Client: My target is a polymerase beta nucleotidyltransferase domain-containing protein from Eubacteriales, possibly just one domain of it.

Target sequence: MEQSIVIKNLANILEQSNISYHFDASTSVFIHGIDFEMDDIDIVFMYSEREKVKEVFKDYKMSLSERVCEIGLEYFFIEVEGQQVHCLFYESSKAINQDEFNKDAEVLLIDGQKMMVQSLEFYLKYSRDKQKLKPRIREYLAQR

Starting minibinder, 67 residues: SAFDVLYQHFERFIDFLIEAENDPEKKEKLEKLKVEVTEEMDNKFDGDLEEFRAFVAKFNKKLKEIV

Predicted starting complex, target first:
């Protein structure tokens, strides 16, 4: 299934489940309408949503969870309609509350579907300086 | 890529620690640590997750010495 259709379907499921999320990294850039070839679909959640996300996607193929570091990051992958979806969870509630989580994202409406999407400003701030998408994002922002 | 997502959130996490720190001396040490992180990560060119995990472990040790 095409990535744009899978993204729309994922957003519908997550919104109907009242899950705190946003599409992240290159996925967020793709949703904003910047044209490039994307690999994985990337989604970030509040850690409090971890069990709910597992329940909502229980019928999909799911990897074991892994911890990246002691800073409270956990992730796993799910396969949705032939697409690999990277699910990342913040474990630390002291550093990130709902208001701070929401500041990293913006609300978009894509073909009638509400989506929570990482802001392009966040991408510019927190991606590596050498990231290829940064010049394209700056050009996109300059034109709107 | 998984590496790019994890990198973004690692850097974001350091900024949360800086914002939450009330001690100006610790805050300055965290800001210097952030600069060191971003410089070292920008020099890594293949986005290897194992290298990222090793780097984060090294960094967590330095972080614990500050906070």
């Amino acid at each position: 299934m095409e990535q744009s259709i899978v993204i729309k379907n994922l957003a519908n499921i997550l919104e109907q489940s009242n899950i705190s999320y946003h599409f992240d990294a290159s996925t967020s850039v793709f949703i904003h309408g910047i044209d490039f070839e994307m690999d994985d679909i990337d989604i970030v959640f509040m850690y409090s949503e971890r069990e709910k996300v597992k329940e909502v996607f229980k019928d999909y193929k799911m990897s074991l969870s892994e911890r990246v570091c002691e800073i409270g990051l956990e992730y796993f992958f799910i396969e949705v309609e032939g697409q690999q979806v990277h699910c990342l969870f913040y474990e630390s509630s002291k550093a990130i509350n709902q208001d701070e989580f929401n500041k990293d994202a913006e609300v978009l409406l894509i073909d009638g579907q509400k989506m929570m999407v990482q802001s392009l400003e966040f991408y510019l701030k927190y991606s590596r300086d050498k990231q290829k998408l940064k010049p394209r994002i700056r050009e996109y922002l300059a034109q709107r | 890529s998984a590496f790019d997502v994890l990198y973004q959130h690692f850097e974001r996490f350091i900024d949360f620690l800086i914002e939450a720190e009330n001690d100006p001396e610790k805050k300055e040490k965290l800001e210097k640590l952030k600069v060191e992180v971003t410089e070292e990560m920008d020099n890594k060119f293949d986005g290897d997750l194992e290298e990222f995990r090793a780097f984060v472990a090294k960094f967590n040790k330095k972080l614990k010495e500050i906070v």

What is the site like?

Consultant: It combines a partly hydrophobic sheet with neighbouring helices and charged loops. The binder's first helix lies across it, and the other two touch its edges. Every structure and binding effect here is inferred by computation rather than observed. Mutations are always in the binder, and the residues they touch are the target's.

Client: Do D4Q, F16T, K44E and F52V together improve or worsen binding? D4 forms a salt bridge with target R128, K44's backbone bonds to R128, F16 touches A95, and F52 grazes V68.

Consultant: They are predicted to worsen it. Q4 hydrogen-bonds to target Y123 and S127, but the other three make little contact. Losing both bonds to R128 may explain it. The starting design remains the baseline, which only an improvement replaces.

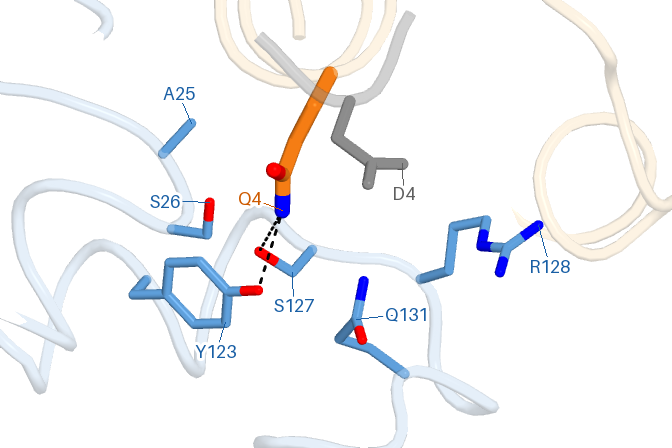
D4Q near target Y123, S127 and R128, with the old side chain gray, the new one orange and target residues blue. Here and below, any dashes link polar atoms that lie close in one sampled model; a bond that most other predictions lack is treated as absent in the text.

Client: Does the H9Y, R12Y, D42E, K44I mutant enhance binding? In helix 1, H9 hydrogen-bonds to target D24 and Y90, and R12 pairs with E100 and D104. Further along, D42 bonds to D129 and K44 to R128.

Consultant: Yes, predicted binding improves, making this the baseline. Y9 bonds to target D24 and Q118, while Y12 lies against Y90, F122 and Y126. E42 adds a backbone bond to K130; I44 has no stable partner. Aromatic packing plausibly helps, though no mutation is isolated.

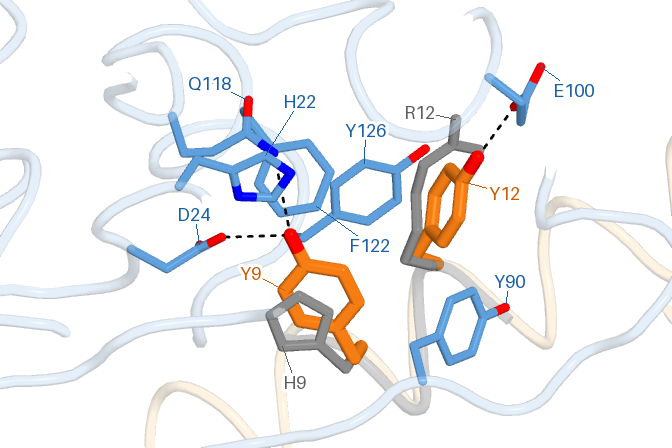
H9Y and R12Y near target D24, Y90, F122 and Y126.

Client: Does binding get worse or better with A2I and F13Y? A2 touches target F77 and H86, and F13 touches I71.

Consultant: Most likely neither, by the predictions, so the baseline stays. I2 adds target Y75 and L88, and Y13 keeps I71. Contacts lost elsewhere along helix 1 may offset the gain.

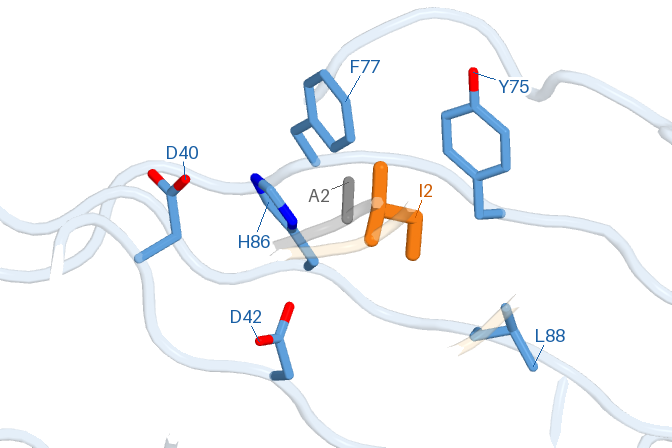
A2I near target Y75, F77, H86 and L88.

Client: Choose one label for Y7V with F13Y: beneficial, detrimental or neutral. Y7 lies along target Y126, S127 and R128, and F13 against I71.

Consultant: Beneficial, as modelled, and both carry forward. V7 touches only target R128, and Y13 just brushes Y90 and S92. These sparser contacts don't explain the gain, though binder A2, Y9 and M41 pick up new ones.

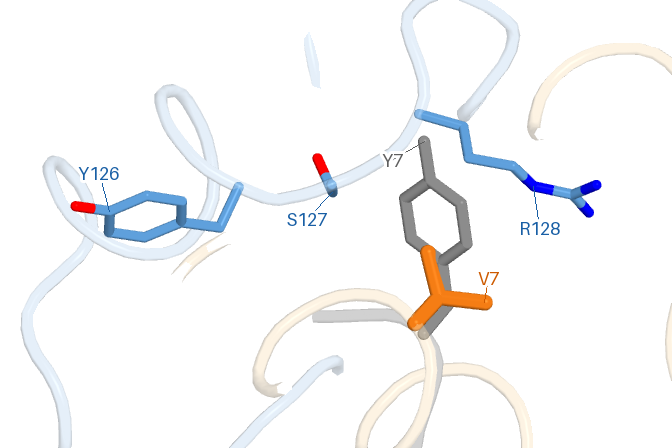
Y7V near target Y126, S127 and R128.

Client: Should F3T with Y9W keep, gain or lose binding? F3 rests on target R128, while Y9 bonds to D24 and Q118 beside V44.

Consultant: It is expected to lose binding. T3 leaves target R128. W9 keeps the D24 bond and reaches H22 and F101, but gives up Q118 and V44. Either tryptophan's bulk or the missing phenylalanine could be responsible.

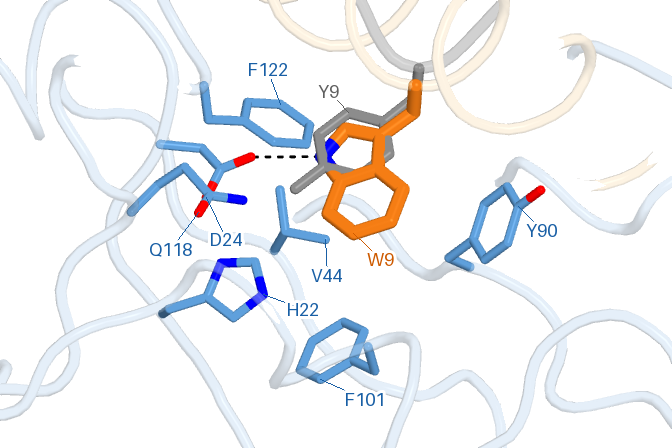
Y9W near target H22, D24, Y90 and F101.

Client: What would you anticipate from M41L and A57K? M41, in helix 2, packs against target R128 and bonds to it through the backbone. A57, in helix 3, grazes E70.

Consultant: Essentially no change in predicted binding. L41 loses the packing but keeps the backbone bond, which needs no particular side chain. K57 finds no lasting partner.

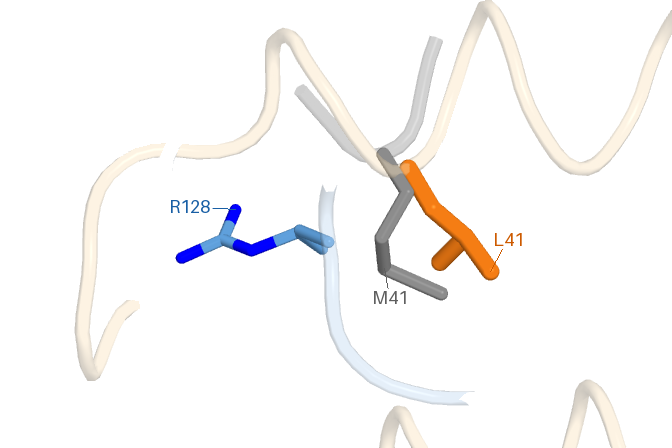
M41L beside target R128.

Client: Do D4Q and Q8W improve or worsen binding? D4 now only skims target A25 and Q131, and Q8 sits against Y126 and S127.

Consultant: They worsen predicted binding greatly. Q4 meets target Y123 and S127, and W8 reaches Y90, I96 and F122, but binder A2 and V7 lose contacts. The large ring may displace the helix, although D4Q could share the blame.

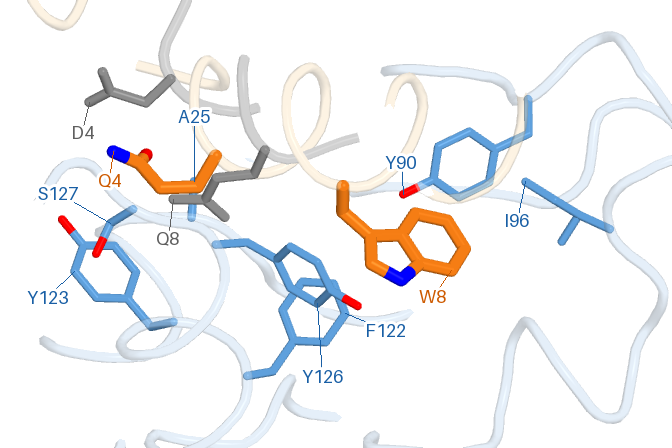
Q8W and D4Q near target Y90, F122, Y123 and Y126.

Client: Does Y9R with E42Q enhance binding? Y9 bonds to target D24 and Q118, and E42 holds the backbone of D129 and K130, close to D129's negative charge.

Consultant: No, computed binding is about the same. R9 bonds to target I71's backbone and touches Y90 and I96. Q42 keeps its loop bonds without the repulsion, which might balance a loss at binder position 9.

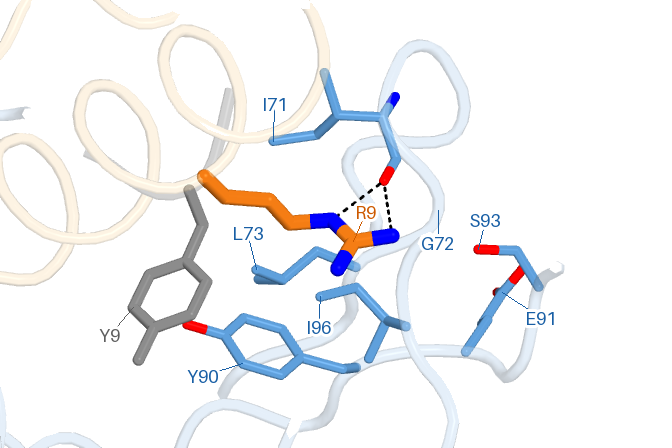
Y9R near target I71, Y90 and I96.

Client: Is binding worse or better with A2I and F55I? A2 now touches target Y75 and H86, while F55, in helix 3, has no regular target partner.

Consultant: Better, the predictions suggest, and both join the baseline. I2 spans target Y75, F77, H86 and L88, while I55 stays off the interface. Filling that patch may help, but A2I was neutral alongside F13Y, so F55I or the changed background probably matters.

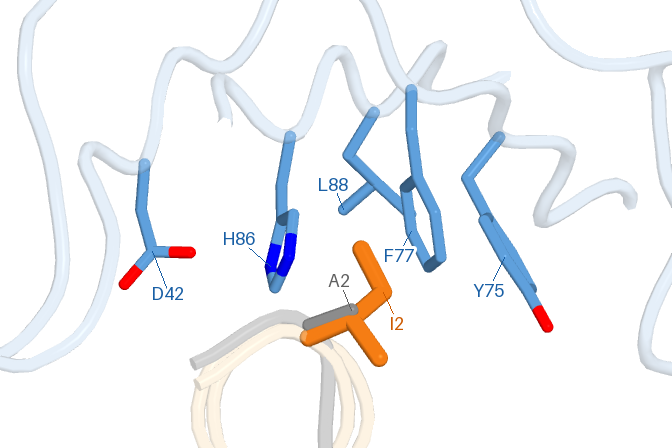
A2I against target Y75, F77, H86 and L88.

Client: Is V5L with E11M beneficial, detrimental or neutral? V5 touches target D42 and L88, and E11 touches Y126.

Consultant: Beneficial in the predictions, giving a new baseline. L5 adds target D24, A25, V44 and H86, while M11 stays on Y126. Leucine's longer reach plausibly fills space over the sheet, though methionine may also suit the aromatic ring better than glutamate.

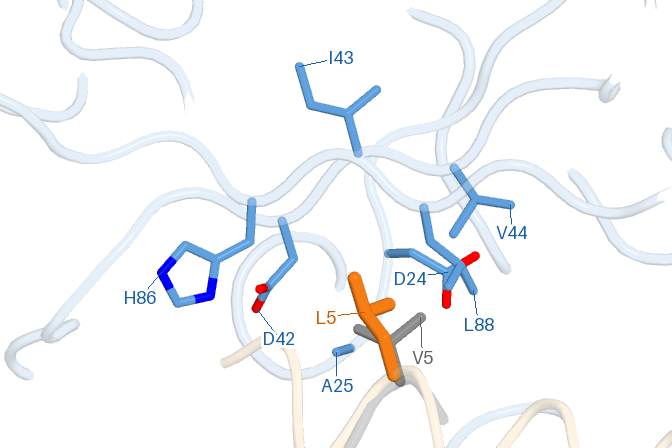
V5L near target D24, V44, H86 and L88.

Client: Would M41W with R53M keep, gain or lose binding? M41's backbone bonds to target R128, and R53, in helix 3, bonds to R67's backbone.

Consultant: A loss is predicted. W41 adds packing on target R128, and M53 trades its bond for contact with V68. Binder Y12 and D15 lose hydrogen bonds, so the cost may arise indirectly in helix 1.

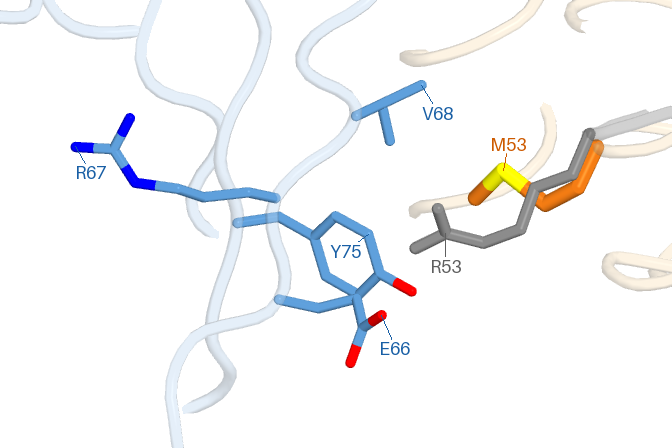
R53M near target E66, R67 and V68.

Client: What outcome would you expect from Q8R and Y13R? Q8 touches target A25, Y126 and S127, and Y13 rests on I71.

Consultant: A decline in modelled binding. R8 forms a salt bridge with target D24, and R13 bonds to the backbones of I71 and E91, while binder M11 loses its contact. The new bonds may not repay the cost of partly burying two charges.

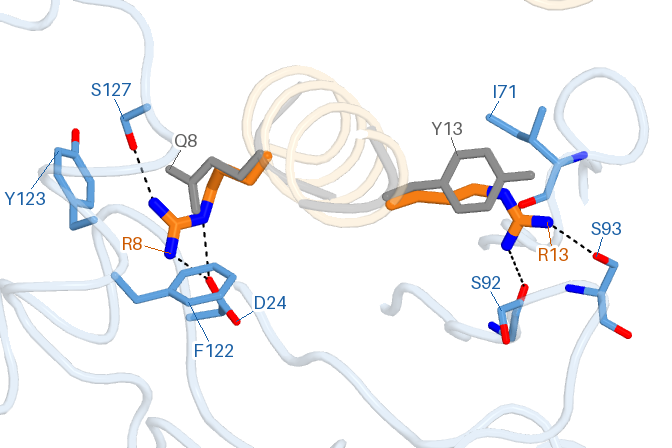
Q8R and Y13R near target D24, I71, E91 and S127.

Client: Do Y9F, F16E, R53F and K64N improve or worsen binding? Y9 bonds to target D24 and Q118, F16 touches A95, R53 bonds to R67, and K64 has no stable contact.

Consultant: Neither; the prediction looks neutral. F9 keeps the ring's packing without the hydrogen bonds, E16 bonds to target Y90 and S92, F53 meets V68, and N64 stays free. The tyrosine hydroxyl seems dispensable, unless the other mutations compensate.

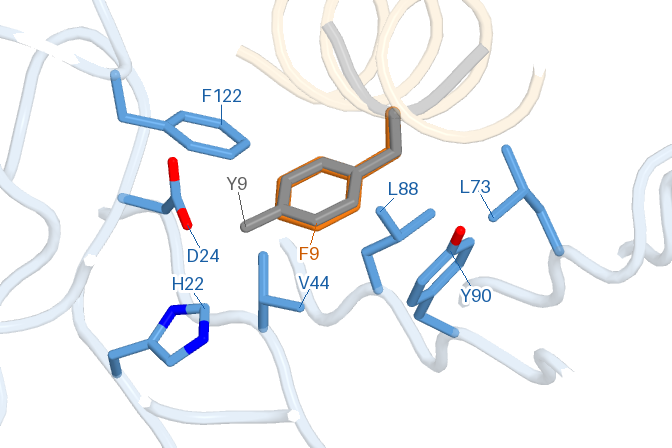
Y9F near target D24, V44, L88 and Y90.

Client: Does L6V with Y12L enhance binding? L6 lies on target L73 and Y75. Y12 touches Y90, F122 and Y126 and bonds to E100's backbone.

Consultant: No, it reduces predicted binding. V6 touches target V68 instead, and L12 loses Y90 and E100. Both replacements may be too short to reach the former partners.

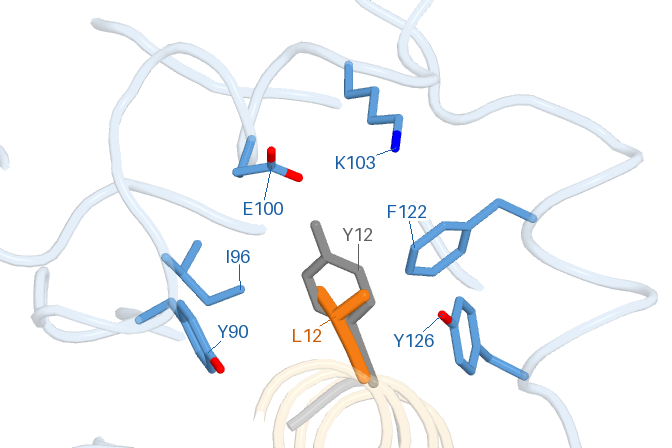
Y12L near target Y90, E100, F122 and Y126.

Client: Does binding get worse or better with L6K and V56A? L6 covers target L73 and Y75, and V56, in helix 3, touches V68, E70 and I71.

Consultant: Most likely worse, as computed. K6 shifts to target V68, and A56 loses steady contact. Adding a charge and trimming a side chain probably leave this largely hydrophobic patch poorly covered.

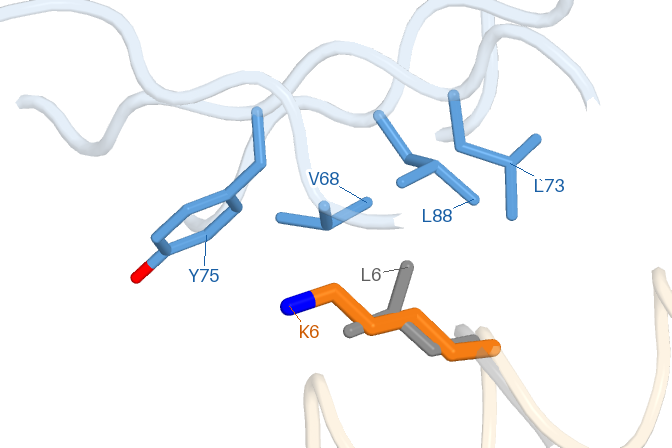
L6K near target V68, L73 and Y75.

Client: Which label fits L5V, L6A, V7Y and Y12M: beneficial, detrimental or neutral? L5 and L6 cover the sheet around target V44 and Y75, V7 touches R128, and Y12 meets the aromatic cluster and E100.

Consultant: Detrimental, by prediction. Y7 adds target Y126 and S127, but V5 covers less, A6 hardly reaches the target, and M12 lacks the E100 bond. Shrinking both leucines is a plausible cause.

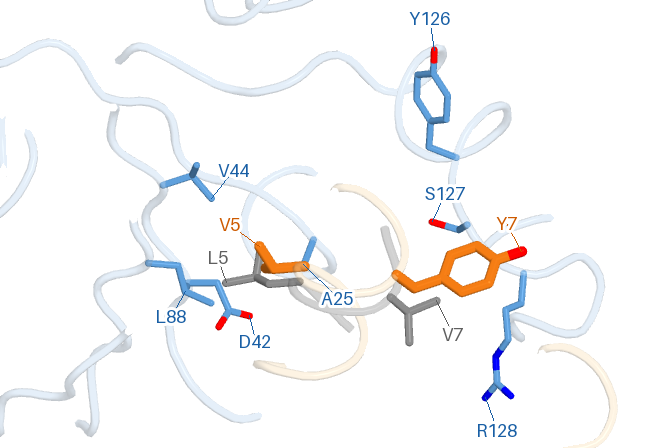
L5V and V7Y near target V44, L88, Y126 and R128.

Client: Should M41L with R53N keep, gain or lose binding? M41 bonds through its backbone to target R128, and R53 to R67's backbone.

Consultant: It is expected to keep it, leaving the baseline unchanged. L41 preserves its bond and N53 merely grazes target V68, suggesting that the R67 bond contributes little.

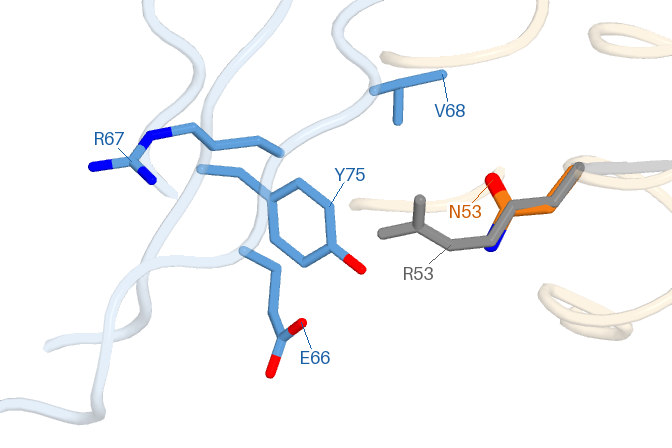
R53N near target E66, R67 and V68.

Client: What would you anticipate from D4Q, L5F, L6V and F10I? D4 bonds to target Q131, L5 sits around V44 and L88, L6 touches L73 and Y75, and F10 touches I71.

Consultant: A large decline in predicted binding. F5 adds target I43, but V6 moves to V68, and Q4 and I10 nearly lose their partners. Binder S1 and I2 also lose contacts. Crowding at position 5 and thinner packing nearby may combine.

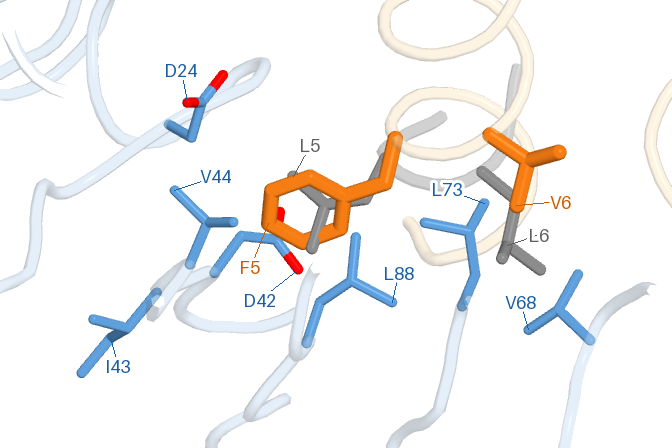
L5F and L6V near target I43, V44, V68 and L73.

Client: Do S1H and F3E improve or worsen binding? S1's backbone bonds to target D40 and D42, and F3 lies against R128.

Consultant: They worsen it, as modelled. H1 and E3 make only glancing contacts, and binder I2 loses its backbone bond to target H86. Although binder D4 regains its salt bridge, the helix tip appears less well seated.

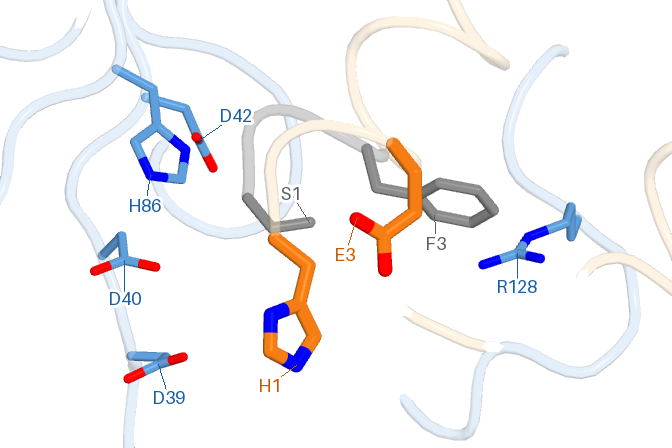
S1H and F3E near target D40, D42, H86 and R128.

Client: Which design comes out best?

Consultant: The baseline carrying A2I, V5L, Y7V, H9Y, E11M, R12Y, F13Y, D42E, K44I and F55I. It is predicted to bind far better than the start, with a confidently modelled interface.

Final sequence: SIFDLLVQYFMYYIDFLIEAENDPEKKEKLEKLKVEVTEEMENIFDGDLEEFRAIVAKFNKKLKEIV

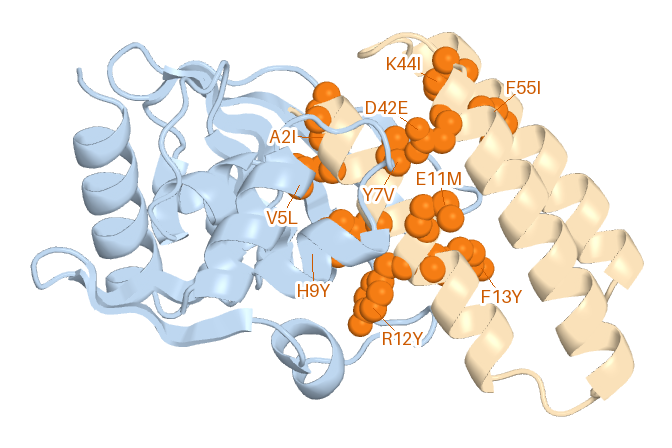
The final complex, with the target pale blue, the binder pale orange and side chains that differ from the start as orange spheres.

Client: What does this target want from a binder?

Consultant: The predictions favor an interface carried by helix 1, though grouped mutations make individual credit uncertain. Binder positions 2, 5 and 6 suit isoleucine or leucine over the target's sheet. Position 9 suits tyrosine, with phenylalanine or arginine tolerated in combination. Position 12 favors tyrosine against target Y90, F122 and Y126.

At the edges, they favor keeping binder F3 on target R128, and binder F10 and V56 near target I71. Binder position 41 tolerates leucine, and 53 needs no arginine. The changes to avoid are those found in mutants with weaker predicted binding: shortening or charging L6, valine or phenylalanine in place of L5, tryptophan or arginine at 8, tryptophan at 9, and glutamine at 4.